# Nanobody mutations against an EthD domain-containing protein

Target, an EthD domain-containing protein: MTPANFTAVVFVTRKSGISPAEFQDHWDNKHVPLLKRLTGSRFPLSHTRYYLKRDATPPHYPVTALVGDSAAFTYDGFAILTFKSEAAFQEYLPIASHPEVMEDEKQFVHLAELKAVALADIQTTVSEHSS

Starting nanobody, numbered sequentially along the chain: EVQLVESGGGLVQPGGSLRLSCAASGFYFGAFGMSWVRQAPGKGLEWVADILVWNGKKYYVDSVKGRFTISRDNAKKSLYLQMNSLRAEDTAVYYCARKYRFGTIDRDYDHRGQGTLVTVSS

Predicted complex (target, then binder):
């Protein structure tokens, strides 16, 4: 029996005083490259970042809420990290706690709001309709 | 629910040894840095030892260096403190503590257990 992939979700709130664009730029172009360099072959199979759509108007940049109030969305983005196994995730974890990684998080993350969780299961239904 | 349960305390003569254990549950143990802290009678909390996630490196307060060894077993979700060459000033309630952030050496703890009493006396 082949072990299933191990998937984690990380919810990230932008640091006070930066724009959503600055937040995305740092995560995409500074933080993830740093993480990839330090982890080497232990980097996840994929590290996919999803950014909430926001109005560009400073200083609040309100979320484009489709359901519920904009204020209820306390994060600016989330990442889905997929590992080939839980053992692979366990090898990654110490490196993700490296002081250089933690110090870089201080540059763009509201650390008190940083949260992560493991996913139990992933189910996908695809359209059979029209292309 | 996060739970940390210490054991292994007791009465021991100066120069003796004890091994403290801490059983963890309710969280992903391997993701968190862990510490031992202690409180002597009538004193505040004193940090004793850390073990970091990212490199497994161990740090000790100067008064216990060379005598105490922190270790962990992630598969058993357990933290340990081997205490050798015990002295009267080591008398305290010892607590297992979970660090607020992954693998940091900061002494900012978000949970600790009920403690286990170590008494070093003739």
């Amino acid at each position: 029996m082949t072990p299933a992939n191990f998937t984690a979700v990380v919810f990230v709130t932008r640091k006070s005083g930066i724009s959503p664009a600055e937040f995305q730029d740092h995560w995409d172009n500074k933080h993830v490259p740093l993480l990839k360099r330090l982890t080497g072959s232990r980097f996840p199979l994929s590290h996919t970042r999803y950014y909430l759509k926001r109005d560009a108007t400073p200083p609040h940049y309100p979320v484009t809420a489709l359901v519920g109030d904009s204020a209820a969305f306390t994060y600016d983005g989330f990442a889905i990290l997929t590992f080939k196994s839980e053992a692979a995730f366990q090898e990654y974890l110490p490196i993700a706690s490296h002081p250089e990684v933690m110090e870089d998080e201080k540059q763009f993350v509201h650390l008190a709001e940083l949260k992560a969780v493991a996913l139990a299961d992933i189910q996908t239904t695809v359209s059979e309709h029209s292309s | 629910e996060v739970q940390l349960v210490e054991s292994g305390g007791g009465l021991v003569q100066p120069g003796g040894s004890l091994r403290l254990s801490c059983a963890a549950s309710g969280f992903y143990f391997g993701a968190f840095g862990m510490s031992w802290v202690r409180q002597a009678p009538g004193k505040g909390l004193e940090w004793v030892a850390d073990i970091l996630v990212w490199n497994g490196k161990k740090y000790y307060v100067d008064s216990v260096k060379g005598r105490f060894t922190i270790s962990r077993d992630n598969a058993k979700k357990s933290l340990y403190l081997q205490m050798n060459s015990l002295r009267a000033e080591d008398t305290a309630v010892y607590y297992c503590a979970r660090k607020y952030r992954f693998g940091t050496i900061d002494r900012d703890y978000d949970h600790r257990g009920q403690g286990t009493l170590v008494t070093v006396s003739s």

Every structure and binding effect described here is a computed prediction, and none has been measured.

## CDR3 and CDR1

Assuming a binder with threonine 104 changed to proline were built, would it beat the starting sequence at binding the target? Probably not; they are predicted to be even. Neither residue makes a lasting target contact from this CDR3 position. Elsewhere, binder Tyr28 loses its packing against target Gln90, at no evident cost. The starting design remains the parent sequence, the one on which the next round builds.

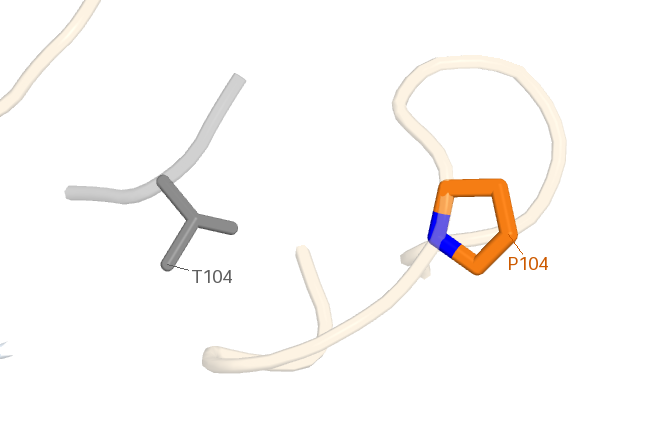
Threonine 104 to proline, with the old binder laid onto the new pose: the old side chain is gray and the new one orange, while target residues, blue in other close-ups, are too distant to be drawn. Throughout, dashed lines are the polar contacts of just the one model drawn; a bond that most other predictions lack is treated as absent in the text.

Would glycine 30 to methionine help or hurt the interaction? It is predicted to help. Glycine, in CDR1, only grazes target Leu93, whereas methionine lies against both Gln90 and Leu93. Its long, flexible, nonpolar side chain probably covers helix surface that glycine leaves bare. This variant becomes the parent sequence.

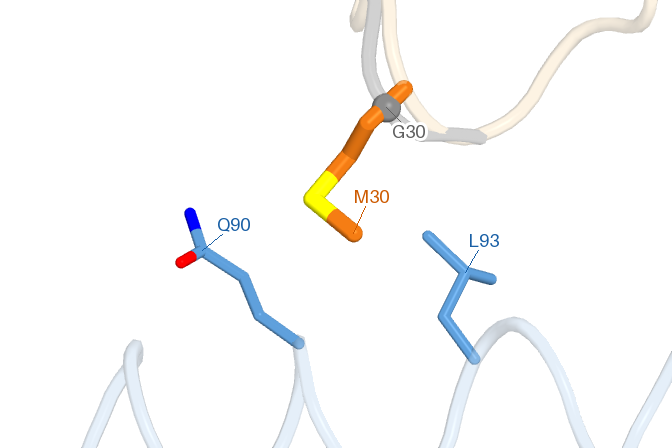
Glycine 30 to methionine, beside target Gln90 and Leu93.

Following tyrosine 28 to isoleucine, how does the binder compare with the parent sequence? Its predicted binding is far worse. In CDR1, Tyr28 hydrogen-bonds to target Glu86 and Gln90 and rests against those two residues, Phe89 and Leu93. The isoleucine variant cannot be placed reliably on the target. Isoleucine has neither the broad ring nor the hydroxyl, and either loss could matter, so Tyr28 stays.

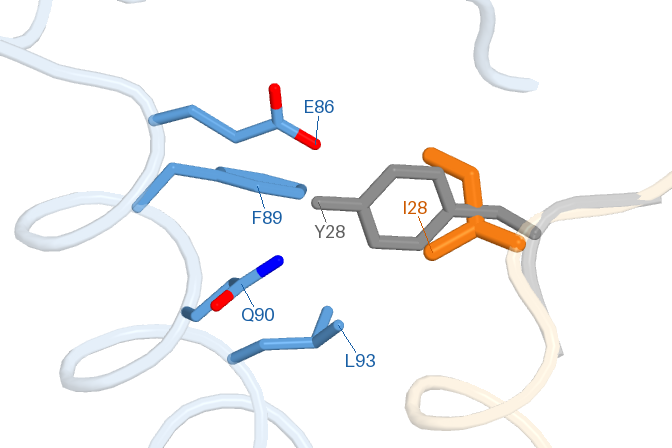
Tyrosine 28 to isoleucine, laid onto the earlier pose, with target Glu86, Phe89, Gln90 and Leu93.

True or false: changing methionine 30 to valine would improve on the parent sequence. False; it is expected to bind less well. Valine keeps the contact with target Gln90 but gives up Leu93, suggesting that a short, branched side chain cannot span both. Binder Phe102 also loses contact with target Met102. Methionine is retained.

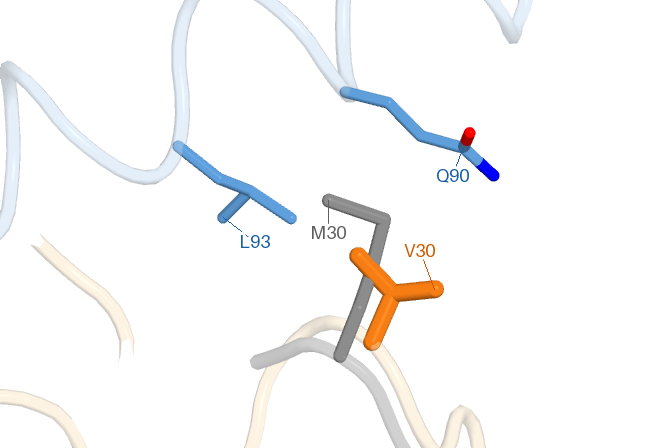
Methionine 30 to valine, near target Gln90 and Leu93.

## The three loops along the target's helices

If phenylalanine 102 to tryptophan were made in the binder, would it beat the parent sequence? Probably not; the prediction puts them level. From CDR3, phenylalanine touches target Met102, Glu105, Leu111 and Leu114. Tryptophan keeps all but Leu111 and adds a hydrogen bond to Glu105, which its ring NH is suited to donate. The gain and loss may offset each other, and the mutation is not kept.

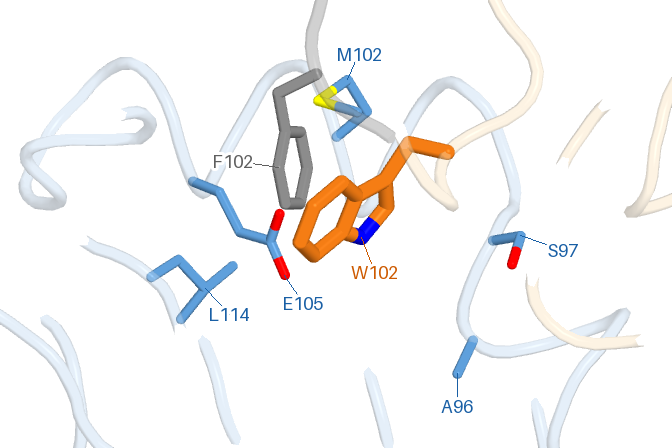
Phenylalanine 102 to tryptophan, with the old binder laid onto the new pose, among target Ala96, Ser97, Met102, Glu105 and Leu114.

Does valine 53 to glutamate help or hurt? It hurts predicted binding. Valine, in CDR2, lightly brushes target Pro94 and Ser97, while glutamate settles against Ser97. Closer contact is evidently not enough, perhaps because a charged group is costly to shield from water beside these uncharged residues. Val53 stays.

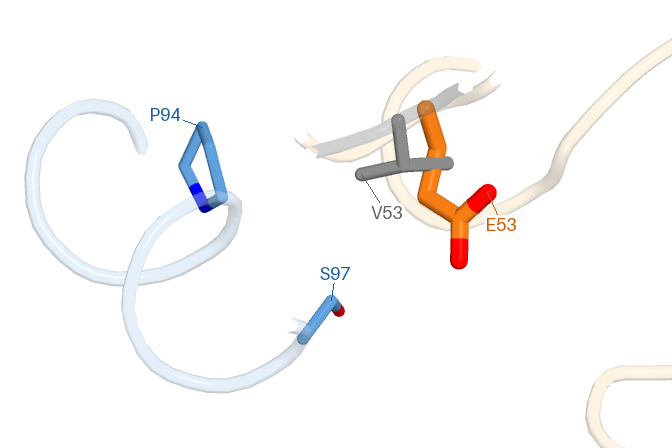
Valine 53 to glutamate, beside target Pro94 and Ser97.

After methionine 30 to threonine, how does binding compare with that of the parent sequence? It is computed to be weaker. Threonine only skims target Gln90 and Leu93, both of which methionine covers. In CDR3, binder Arg101 also loses a salt bridge to target Glu105, and binder Phe102 loses target Met102. Together with the valine result, this suggests that position 30 needs reach, and the parent sequence keeps methionine.

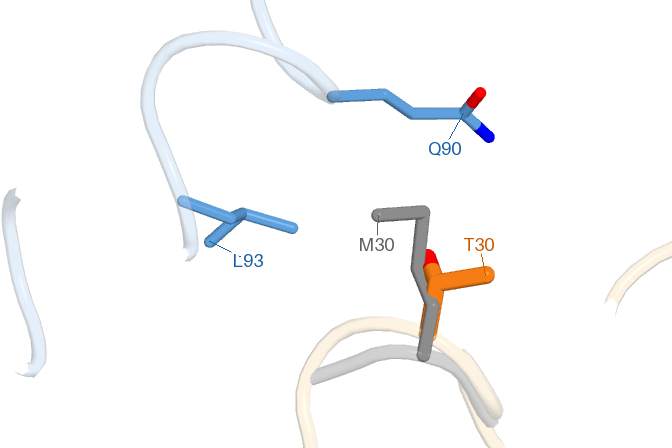
Methionine 30 to threonine, with target Gln90 and Leu93.

True or false: the tryptophan 54 to threonine variant would outperform the parent sequence. False; it is predicted to fall far behind. Tryptophan, in CDR2, lies across target Ser97, His98 and Pro99, and with threonine no dependable binding arrangement emerges. Aromatic rings often fit well against proline and histidine, and small, polar threonine probably cannot supply that surface. The mutation is dropped.

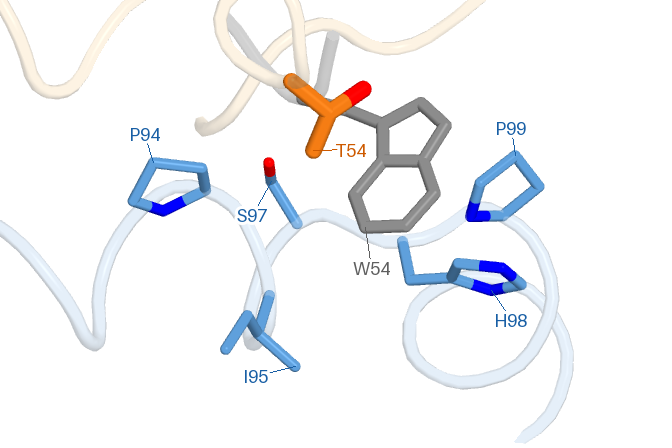
Tryptophan 54 to threonine, with target Pro94, Ile95, Ser97, His98 and Pro99.

Supposing alanine 31 to valine were built, would it bind better than the parent sequence? Probably not; it is expected to fall short. Alanine's methyl group, in CDR1, meets target Leu93. The valine variant's placement is uncertain, so its contacts cannot be read, but the added branches may crowd a spot with little spare room. Ala31 remains.

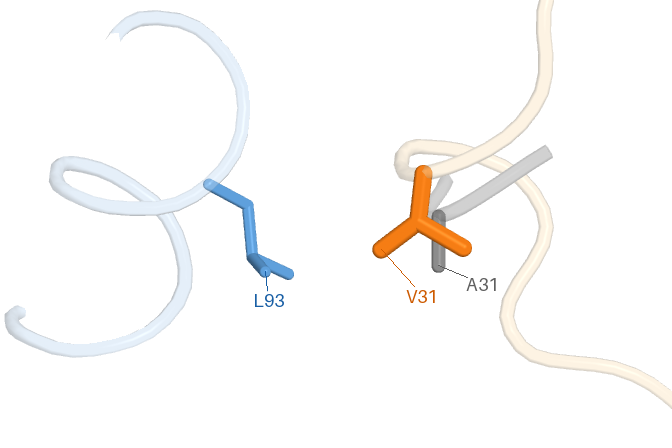
Alanine 31 to valine, next to target Leu93.

Would valine 53 to serine strengthen or weaken the interaction? It is predicted to weaken it greatly. Valine's faint contacts with target Pro94 and Ser97 do not explain so large an effect, and the serine variant has no trustworthy modelled position. Since glutamate also fares poorly, a nonpolar residue here may support the loop or neighbouring Trp54. Valine is kept.

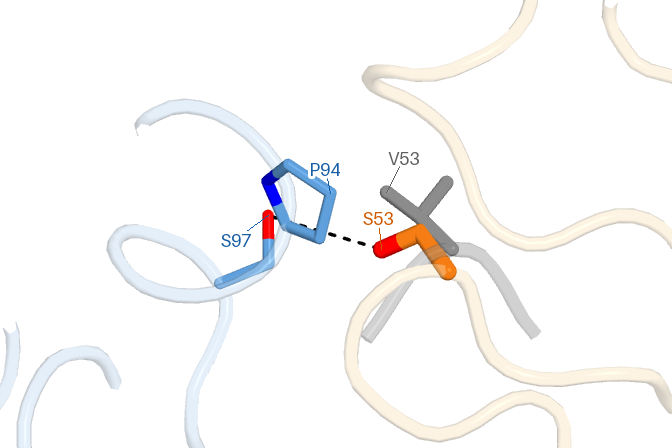
Valine 53 to serine, near target Pro94 and Ser97.

Following tryptophan 54 to asparagine, where does the binder stand against the parent sequence? Its modelled binding is worse. Asparagine touches target Pro94 in place of the Ser97, His98 and Pro99 patch that tryptophan covers. A small amide seems a poor substitute for a wide ring system, and the parent sequence is unchanged.

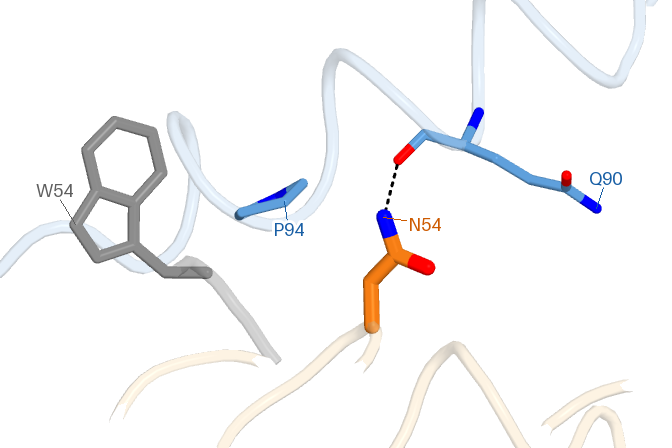
Tryptophan 54 to asparagine, with the old binder laid onto the new pose, beside target Gln90 and Pro94.

True or false: binder phenylalanine 102 to isoleucine would outdo the parent sequence. False; the two are predicted to tie. Isoleucine gives up the ring's contacts with target Met102, Glu105, Leu111 and Leu114, and merely grazes Ser97. The contacts do not account for the tie, though it suggests that phenylalanine contributes less than its many neighbours imply. Isoleucine is not carried forward.

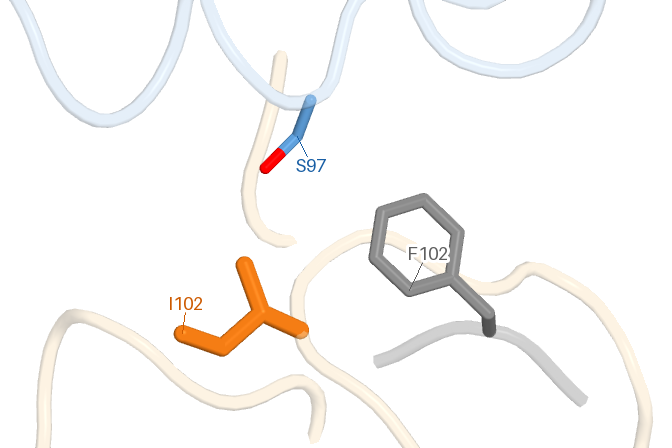
Phenylalanine 102 to isoleucine, with the old binder laid onto the new pose, near target Ser97.

Is tryptophan 54 to leucine a help or a hindrance? In the prediction, it is a severe hindrance. Where tryptophan rests on target Ser97, His98 and Pro99, the leucine variant finds no convincing fit. Leucine is hydrophobic, yet it loses ground as threonine and asparagine do, so this patch probably needs the size and flatness of the ring as well. Trp54 stays.

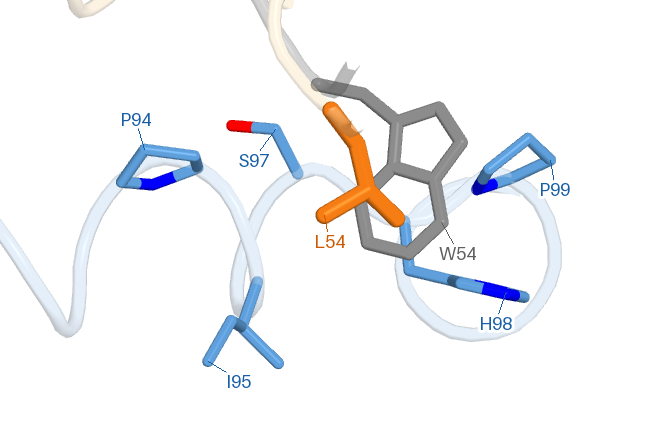
Tryptophan 54 to leucine, with target Pro94, Ile95, Ser97, His98 and Pro99.

## Loop positions outside the contact surface

With leucine 52 changed to threonine, how does the binder compare with the parent sequence? It is predicted to bind better. Neither residue holds a contact with the target, so direct contacts offer no explanation. A smaller, more polar side chain may help CDR2 present Val53 and Trp54, but that is conjecture. Thr52 joins Met30 in the parent sequence.

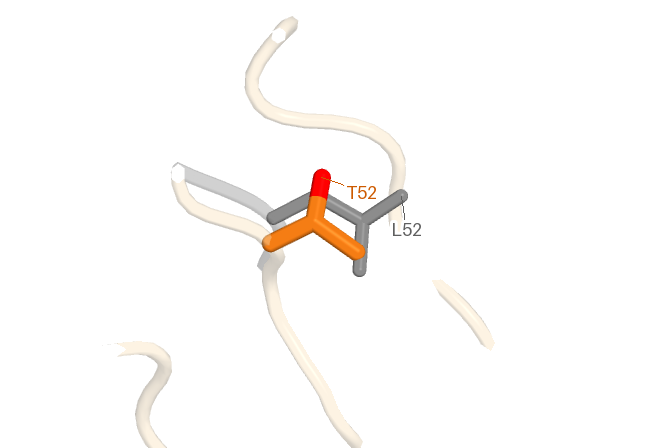
Leucine 52 to threonine, with no target residue near enough to be drawn.

Assuming binder isoleucine 105 to serine were made, would it beat the new parent sequence? Probably not; their computed binding is about equal. This CDR3 position has no persistent target contact with either side chain, which may be why it tolerates the change in size and polarity. Isoleucine is retained.

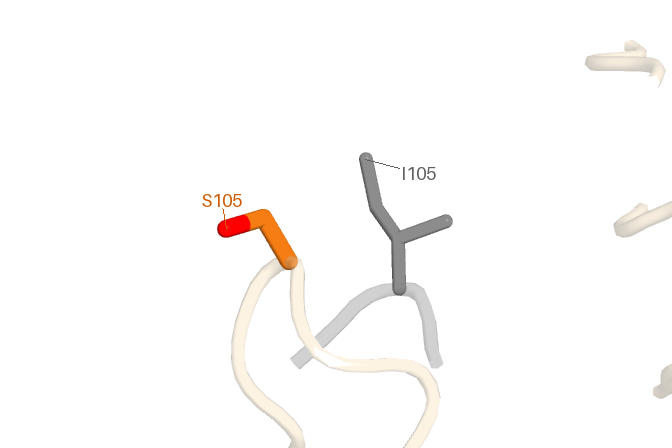
Isoleucine 105 to serine, with no target residue within drawing range.

## CDR3 beside target Met102 and Glu105

Would arginine 101 to asparagine help or hurt binding? It is expected to hurt. Binder Arg101 hydrogen-bonds to the backbone of target Ala96, leans on Met102 and forms a salt bridge with Glu105. Asparagine maintains none of these, presumably because it is short and uncharged, and binder Phe102 also loses contact with target Glu105. Arginine stays.

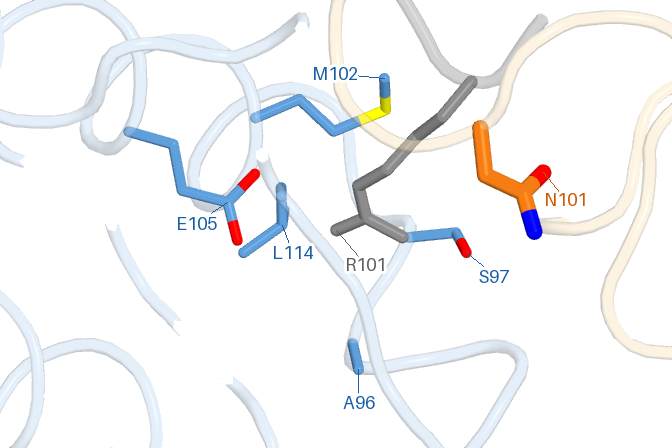
Arginine 101 to asparagine, among target Ala96, Ser97, Met102, Glu105 and Leu114.

True or false: binder phenylalanine 102 to histidine would outperform the parent sequence. True, according to the prediction. Histidine keeps the contacts with target Met102, Glu105 and Leu111 and adds a hydrogen bond to Glu105. The Leu114 contact goes, as does a hydrogen bond from binder Tyr100 to the backbone of target Ala112. Tryptophan also bonds to Glu105 yet only ties, so that bond alone is unlikely to be the reason. The compact ring may do better by making it while still reaching Leu111, although histidine is tested with Thr52 present and tryptophan without. His102 is carried forward.

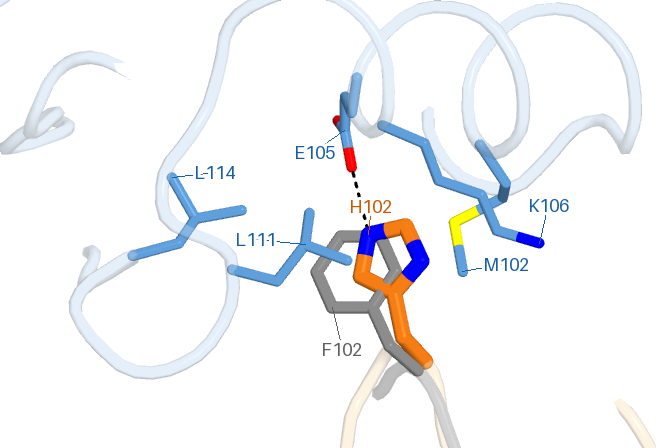
Phenylalanine 102 to histidine, with target Met102, Glu105, Lys106, Leu111 and Leu114.

## The interface as a whole

The highest-ranked design combines glycine 30 to methionine, leucine 52 to threonine and phenylalanine 102 to histidine. It is predicted to bind far better than the starting nanobody, and its interface is modelled with confidence.

Its sequence is: EVQLVESGGGLVQPGGSLRLSCAASGFYFMAFGMSWVRQAPGKGLEWVADITVWNGKKYYVDSVKGRFTISRDNAKKSLYLQMNSLRAEDTAVYYCARKYRHGTIDRDYDHRGQGTLVTVSS

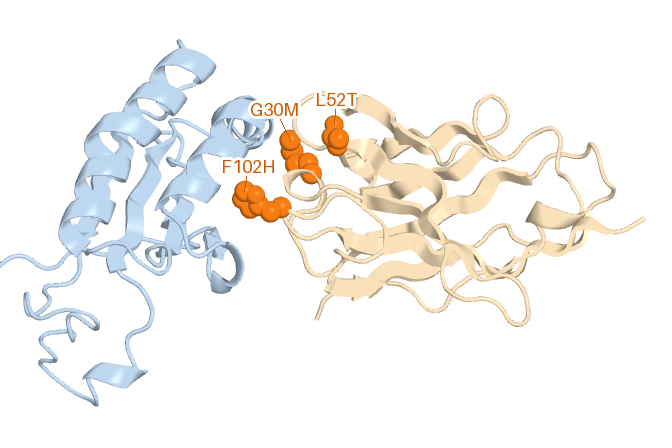
The final complex, with the target pale blue, the binder pale orange and the side chains that differ from the start shown as orange spheres.

Against the target helix bearing Glu86, Phe89, Gln90 and Leu93, the predictions favor a hydrogen-bonding aromatic tyrosine at binder position 28, a long nonpolar methionine at 30 and a small alanine at 31. For the target stretch from Pro94 to Pro99, they favor nonpolar valine at 53 and a broad tryptophan at 54, with threonine at 52 apparently helping indirectly. Around target Met102 and Glu105, they favor a long, positively charged arginine at 101 and a compact, hydrogen-bonding histidine at the more tolerant position 102.

The mutations tried at binder positions 104 and 105 make little predicted difference. The changes to avoid are replacing the rings at 28 or 54 with smaller side chains, shortening 30 or 101, enlarging 31, and making 53 polar or charged.